# Changes to a nanobody against a stress-response A/B barrel protein

A helical glutamate stood out at the binding site, where the starting nanobody's CDR2 loop met it with both side-chain and backbone hydrogen bonds. Leucines and alanines formed a nonpolar surface nearby. The target was a stress-response A/B barrel domain-containing protein from Alphaproteobacteria. All structures and binding effects described here were predicted by computation, and none was measured.

Target sequence: MLLTRNRINRDVSAVTARPTLRHVVFFSAKDKADIPAIVEGLQLLSAIPHSTVFEVRQNNHRDALSSEVDVIVYAEFDSAEALSAYKADPLYEASIKAVRPLRDMRIAADF

Starting nanobody: QVQLQESGGGLVQAGGSLRLSCAASGRTSGIVFMGWFRQAPGKEREFVAAVSGRLGRTYNADSVKGRFTISRDNAKNTVSLQMNSLKPEDTAVYYCAAPVKGATGFGLEIYWGQGTQVTVSS

Structure prediction before any mutation:
């Protein structure tokens, strides 16, 4: 999605600023009281240098079919190689150790 | 904007101890954690330790576990790294880092200090 409305009138032959790879991960907590700890453990991933965008958000549950997801990681990468390097970073392991005992479901999608 | 200032680096003998400090100033309310990273010559910067901004949970890289302790000062916006049983392999520039939420709550931006040199002689 474009960052500003003023870009609507740009030369249509120009390359849009769309990410090459989007990485989305959904988590559920074993105990809802642990959602803040899951969020903080996932926030460690923000210091891994290979992503171009990184967010951790709690699900706001506005959609009627939203009950299975508590926390969302959204990240963007310039390549599959960048995503692989992100997963190989020691900080990724630190995040896994913090989150895995507390989360129940983890589902990832890349597109 | 967030500004980070490290202090406490220096030269120390193997087996010795040092304590690093990092003070954050500016728009610090959005800091999600504060942490320490280090970079030795010719190597990539590596994670050392972090403490979460709200819950105060601590995280350590395996290479320093049991030797380094990160803590947050109750004055807030200040973190310290107590480094014990130092080894020559710990020689590096140590950087303080703070990921910060943007004004709209989207994305995290990492702010870095200028670094402080730690040199451990054998």
């Amino acid at each position: 999605m474009l960052l500003t409305r003023n870009r609507i009138n740009r030369d249509v032959s120009a390359v849009t600023a769309r990410p090459t790879l989007r990485h989305v991960v959904f988590f559920s907590a074993k105990d809802k009281a642990d959602i803040p700890a899951i969020v903080e453990g996932l926030q460690l991933l923000s210091a891994i240098p290979h992503s171009t965008v990184f967010e951790v958000r709690q699900n706001n549950h506005r959609d009627a079919l939203s009950s299975e997801v508590d926390v969302i990681v959204y990240a963007e990468f310039d390549s599959a190689e960048a995503l692989s390097a992100y997963k190989a970073d020691p900080l990724y392991e630190a995040s896994i150790k913090a989150v895995r005992p507390l989360r129940d479901m983890r589902i990832a999608a890349d597109f | 904007q967030v500004q980070l200032q490290e202090s406490g680096g220096g030269l120390v003998q193997a087996g010795g101890s040092l304590r690093l400090s990092c003070a954050a100033s500016g728009r610090t309310s959005g800091i999600v954690f504060m942490g320490w990273f280090r970079q030795a010559p010719g190597k990539e910067r590596e994670f050392v330790a972090a403490v979460s901004g709200r819950l105060g949970r601590t995280y350590n890289a395996d290479s320093v576990k049991g030797r380094f302790t990160i803590s947050r000062d109750n004055a807030k916006n200040t973190v310290s790294l107590q480094m014990n049983s130092l080894k020559p392999e710990d020689t590096a520039v140590y950087y303080c880092a703070a990921p910060v939420k943007g004004a709209t709550g989207f994305g995290l931006e990492i702010y870095w200090g200028q670094g402080t040199q730690v040199t451990v002689s054998s």

Numbering runs sequentially along each chain and follows no antibody scheme. Residues belong to the binder unless marked as the target's. Each round modified the current lead, initially the starting nanobody, and was judged against it.

Round 1. L55→N in CDR2 was combined with P99→N and I110→Q in CDR3. L55 had lain against target P36, A37 and E40, with a backbone hydrogen bond to the glutamate. P99 had grazed target S46, and I110 had rested on target A47. With these changes, the nanobody was predicted to bind far worse. No reliable pose emerged. Losing so much nonpolar surface was a plausible cause, but no single change could be blamed.

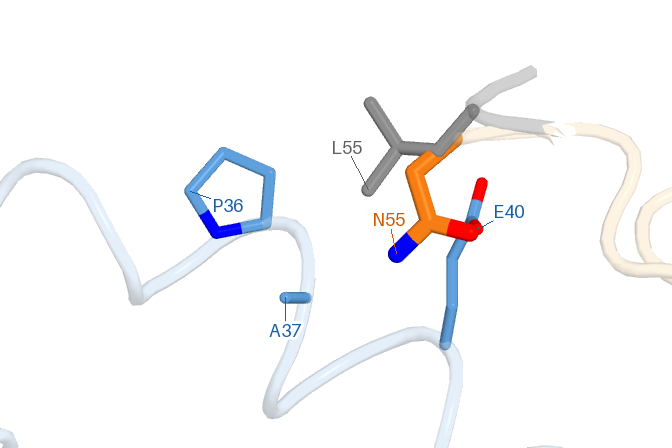
L55→N laid onto the earlier pose near target P36, A37 and E40, with the old side chain gray, the new one orange and target residues blue. Here and below, any dashes link polar atoms that lie close in one sampled model; the description keeps to bonds found in a majority of the models.

Round 2. F106→Y added a hydroxyl to a CDR3 ring that lay against target E55 and R57. The variant looked like neither a better nor a worse binder in the model and was not kept. The tyrosine still met target R57, though not E55, and its hydroxyl apparently added little in this pose.

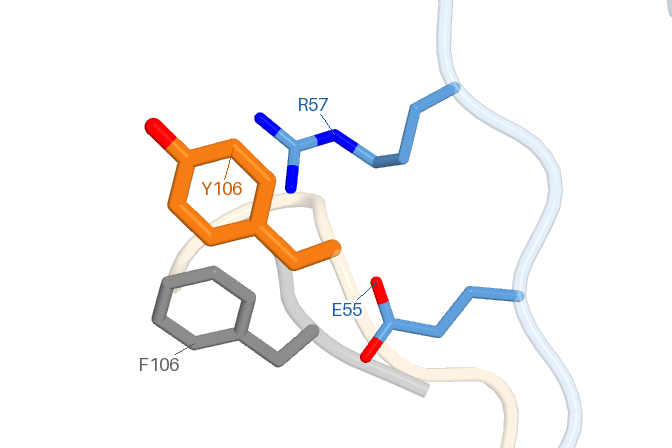
F106→Y beside target E55 and R57.

Round 3. P99→L replaced the CDR3 proline that only brushed target S46. The change made for a far better predicted binder, which became the current lead. The leucine settled on target A47 and the pose shifted. F33 gained contact with target E40, while V32 left target Q43, F37 left target A47, and R54 lost its backbone hydrogen bond to target E40. Leucine probably filled nonpolar space beyond proline's reach, and may also have freed the loop backbone.

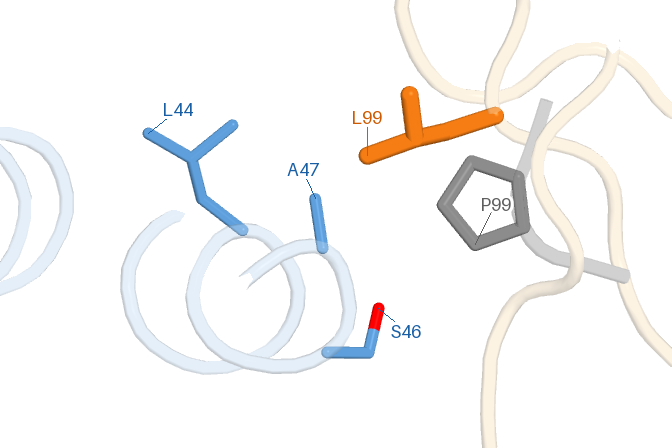
P99→L with target L44, S46 and A47.

Round 4. L108→N put an amide in place of a CDR3 leucine that leaned on target Q43 and S46. With this change, binding was expected to weaken. The asparagine formed a hydrogen bond to target S46, which apparently did not repay the lost packing.

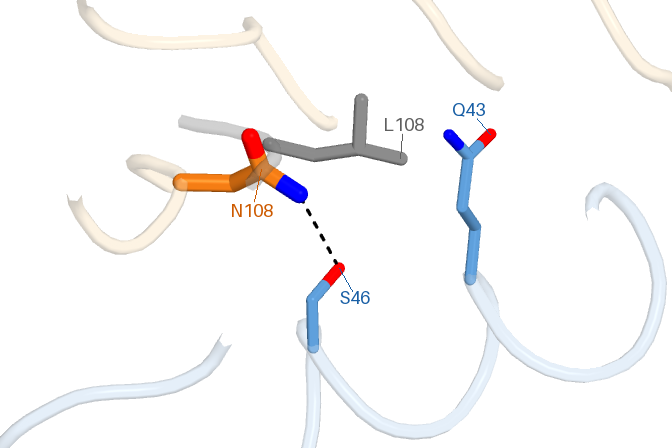
L108→N next to target Q43 and S46.

Round 5. R57→T shortened a CDR2 arginine that was hydrogen-bonded to the backbone of target A37 and A98. The modelled variant looked like a worse binder than the current lead. Threonine bonded to target E40 instead, and was probably too short to bridge the two helical segments as arginine had.

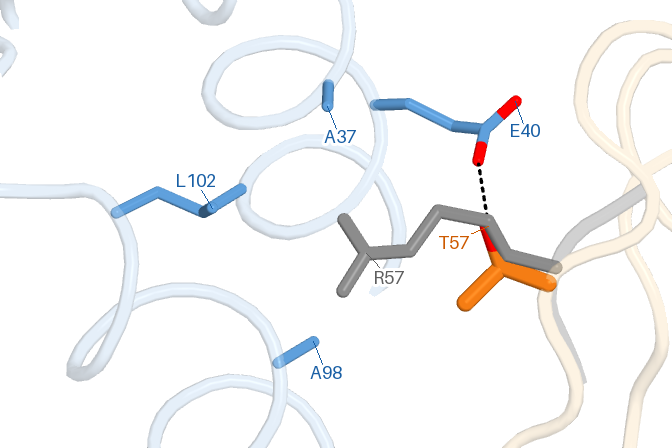
Binder R57→T among target A37, E40, A98 and L102.

Round 6. F33→K exchanged the CDR1 ring covering target E40, Q43 and L44 for a flexible, positive side chain. This made for a far worse binder in the prediction, and no dependable pose was found. Any attraction to target E40 seemingly could not replace aromatic packing over target L44.

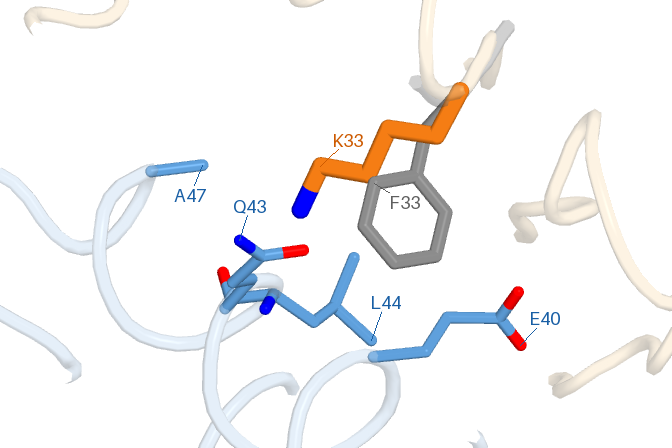
F33→K laid onto the earlier pose, with target E40, Q43, L44 and A47.

Round 7. Y59→D replaced a CDR2 tyrosine that hydrogen-bonded to target E40 and lay across target G41, L44 and A98. With aspartate there, the nanobody was predicted to bind worse. The new residue touched target K97 and A98, while V32 reached target E40 and binder R57 reached target L102. These gains probably fell short of what the large ring and its hydroxyl had supplied.

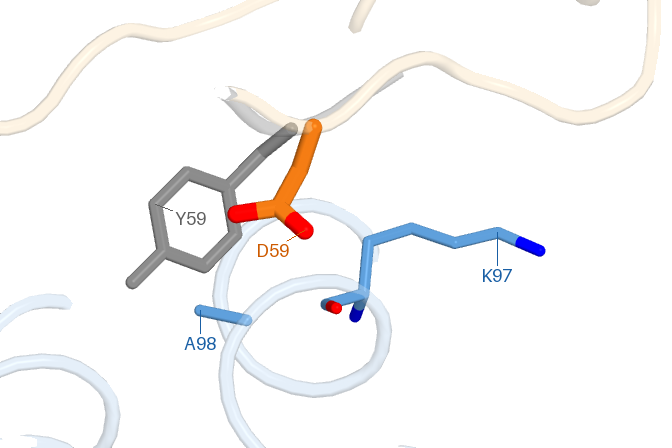
Y59→D near target K97 and A98, with the old binder laid onto the new pose.

Round 8. L108→I swapped the leucine resting on target Q43 and S46 for its isomer. The variant looked like a far worse binder in the model. Isoleucine kept target S46 but lost Q43, although L55 gained a backbone hydrogen bond to target E40 and I110 closed onto target A47. Branching nearer the backbone may have fitted poorly, but the contacts did not explain so large a loss.

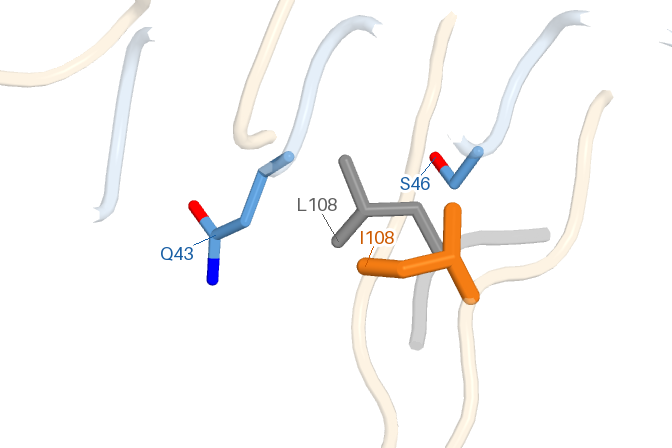
L108→I beside target Q43 and S46.

Round 9. L99→D placed a carboxylate where the CDR3 leucine met target A47. The change made for a much weaker predicted binder. Aspartate hydrogen-bonded to target S46 and gave up the alanine contact. Stripping water from a charge beside a nonpolar surface probably cost more than that bond returned.

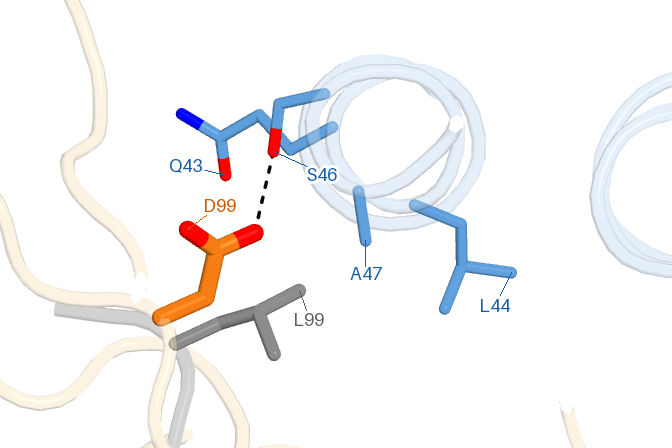
L99→D with target Q43, L44, S46 and A47.

Round 10. L99→R replaced the same leucine, on target A47, with a long, positive side chain. With this change, binding was expected to be far worse. The variant could not be placed with confidence. As neither charge was tolerated, the position seemed to need nonpolar character, and arginine's bulk may have added to the problem.

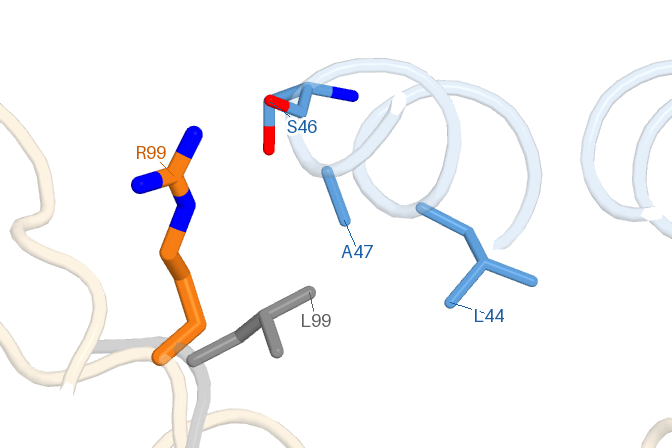
L99→R laid onto the earlier pose, near target L44, S46 and A47.

Round 11. I110→M lengthened a CDR3 residue that now only skimmed target A47. The computed variant looked like a worse binder than the current lead. Methionine made fuller contact with target A47, and L55 gained a backbone hydrogen bond to target E40. The contacts did not account for the decline, though ordering a more flexible side chain may have carried a cost.

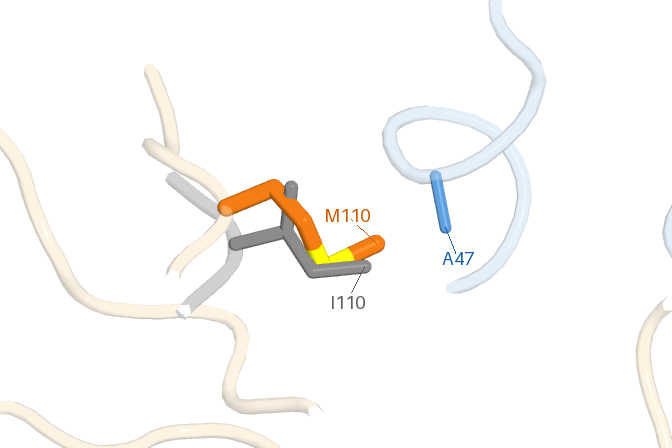
I110→M beside target A47.

Round 12. Y59→R substituted arginine for the tyrosine that bonded to target E40 and covered target G41, L44 and A98. This made for a far worse predicted binder, with no trustworthy pose. Taken with round 7, the result suggested that this largely nonpolar patch suited a neutral ring better than either charge.

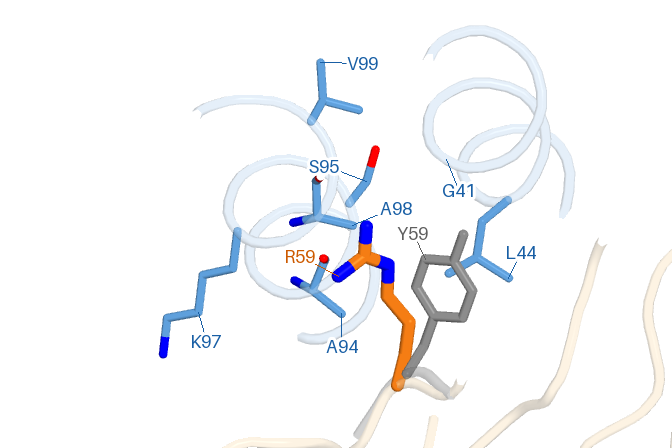
Y59→R laid onto the earlier pose, with target residues including G41, L44, K97 and A98.

Round 13. L99→N exchanged the leucine on target A47 for a neutral, polar residue of similar size. With asparagine there, the nanobody was predicted to bind far worse, and its placement was uncertain. Charge alone therefore seemed unlikely to explain rounds 9 and 10, since all three changes removed a hydrophobic side chain.

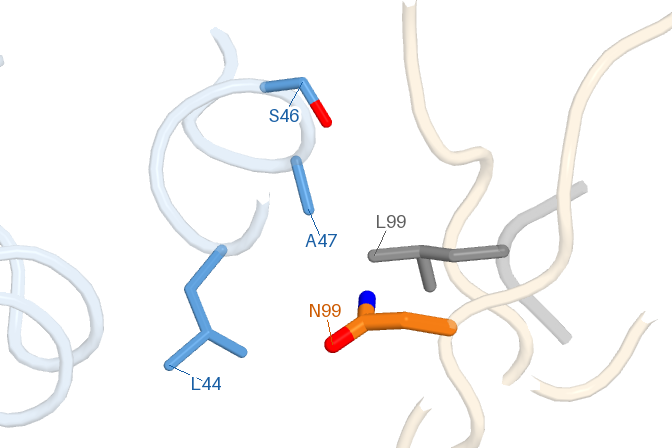
L99→N with target L44, S46 and A47.

Round 14. F33→D put a short acid in place of the ring spanning target E40, Q43 and L44. In the model, the variant looked like a much poorer binder and had no convincing pose. Repulsion from target E40 may have contributed, but the similar result with lysine pointed to loss of the ring as the shared cause.

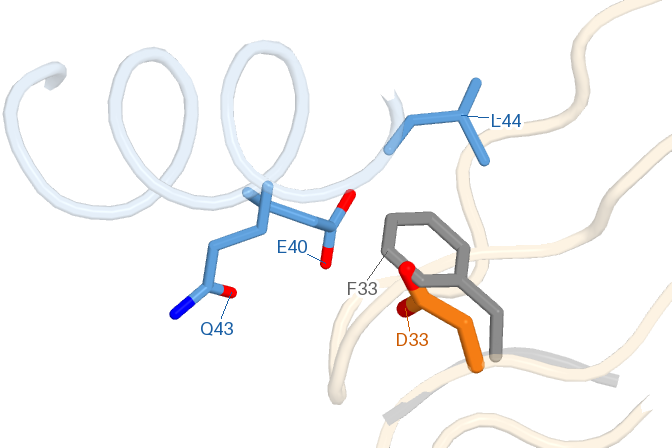
F33→D laid onto the earlier pose, near target E40, Q43 and L44.

Round 15. F106→Y was repeated, now alongside L99. The phenylalanine lay against target E55 and R57 and shared a backbone-to-backbone hydrogen bond with target V56. The change made for a better predicted binder and was carried forward. Tyrosine only grazed target F54, but V32 gained contact with target E40, as did binder R57 with target L102. The benefit may thus have been indirect, and the contrast with round 2 suggested that it depended on leucine at position 99.

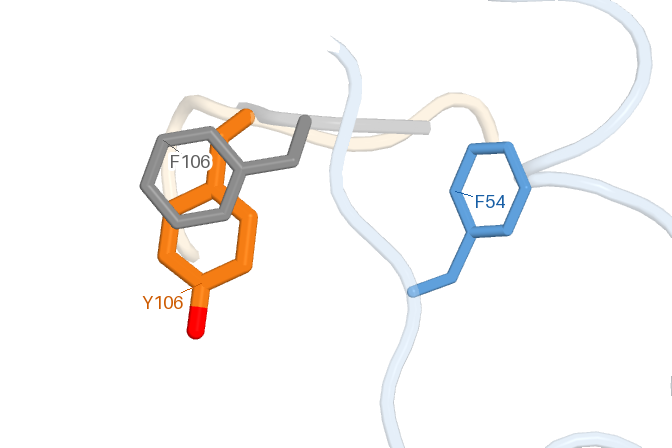
F106→Y near target F54, with the old binder laid onto the new pose.

Round 16. L99→N was made in the current lead, where the leucine now sat against target L44 and L91. With this change, binding was expected to fall sharply. No reliable pose was obtained, consistent with an amide being a poor partner for two target leucines.

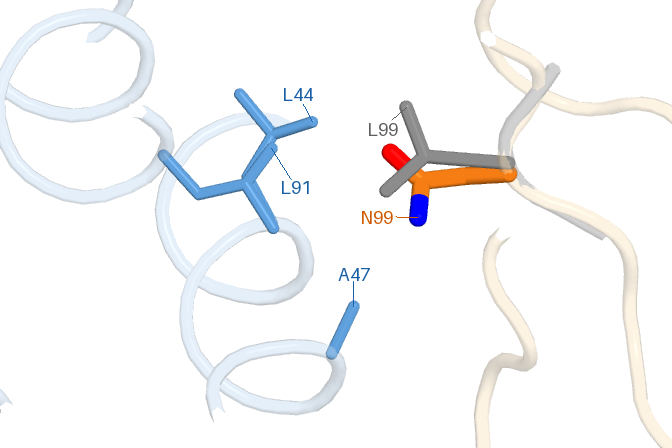
L99→N laid onto the earlier pose, with target L44, A47 and L91.

Round 17. Y59→D was revisited with the tyrosine now resting on target K97 and A98. The modelled variant looked like a far worse binder. Aspartate touched the same residues, so the contacts alone did not explain the drop. The ring probably covered the lysine's hydrocarbon stem and the alanine's methyl group more fully than a small acid could.

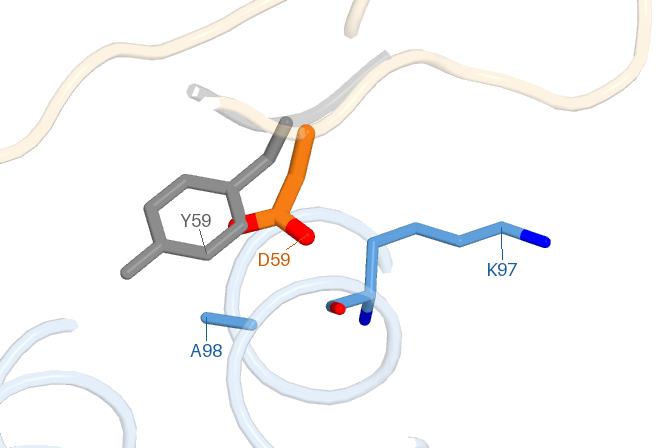
Y59→D beside target K97 and A98.

Round 18. R54→F replaced a CDR2 arginine in marginal contact with target E40. This made for a worse binder in the prediction. Phenylalanine found no lasting partner, and the pose moved. F33 gained target Q43, F47 gained target L91, and S52 came to rest against target E40. Meanwhile V32 lost target E40, F37 lost target P90, and F47 lost target E93. Arginine may have helped orient the loop through attraction to the glutamate.

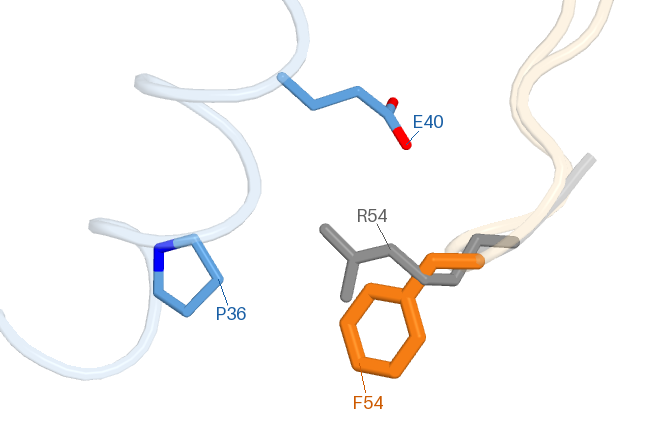
R54→F with target P36 and E40.

Round 19. G30→S in CDR1, G53→I in CDR2 and G107→S in CDR3 were made together. G30 and G53 had no persistent target contact, and G107 lightly touched target S46. With these changes, the nanobody was predicted to bind better, and all three were kept. S30 and I53 still lacked stable partners and S107 still only brushed target S46, so the contacts offered no explanation. Replacing glycines may have stiffened the loops, but no one change could be credited.

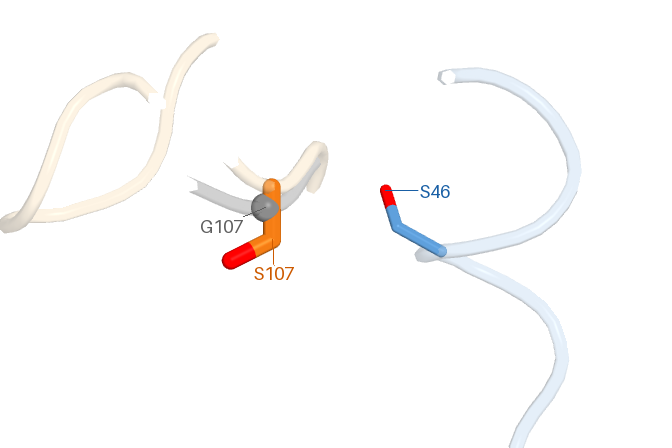
G107→S beside target S46.

The best design overall came from round 19 and carried G30→S, G53→I, P99→L, F106→Y and G107→S. It was predicted to bind far better than the starting nanobody, with a confidently modelled interface.

Final nanobody: QVQLQESGGGLVQAGGSLRLSCAASGRTSSIVFMGWFRQAPGKEREFVAAVSIRLGRTYNADSVKGRFTISRDNAKNTVSLQMNSLKPEDTAVYYCAALVKGATGYSLEIYWGQGTQVTVSS

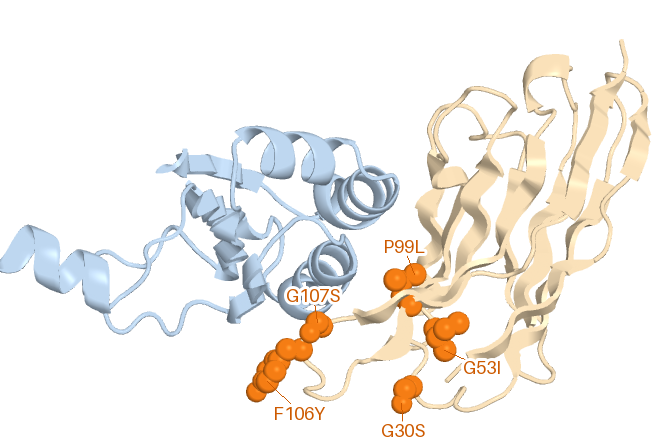
The whole final complex, with the target pale blue, the binder pale orange and side chains that differ from the start as orange spheres.

Against this target, the predictions favored nonpolar cover for the helical surface around target L44 and L91. The clearest preferences were for leucine at binder position 99, phenylalanine at 33 over target E40 and L44, and tyrosine at 59 against target K97 and A98. Position 108, beside target Q43, L44 and S46, favored leucine even over isoleucine. I110, preferred to methionine, met target L91, and framework residues F37 and F47, which were never varied, extended the packing along that helix.

Around this core, the predictions favored arginine at binder position 57, which finally formed a salt bridge with target D34, and arginine over phenylalanine at 54. S52 hydrogen-bonded to target E40 and D62 paired with target K97, though neither was tested. Tyrosine at 106 helped only once L99 was present, and the glycine replacements were supported only as a set. The changes to avoid were charges at 33 or 59, charged or polar residues at 99, and trades of hydrophobic packing for a hydrogen bond to target S46.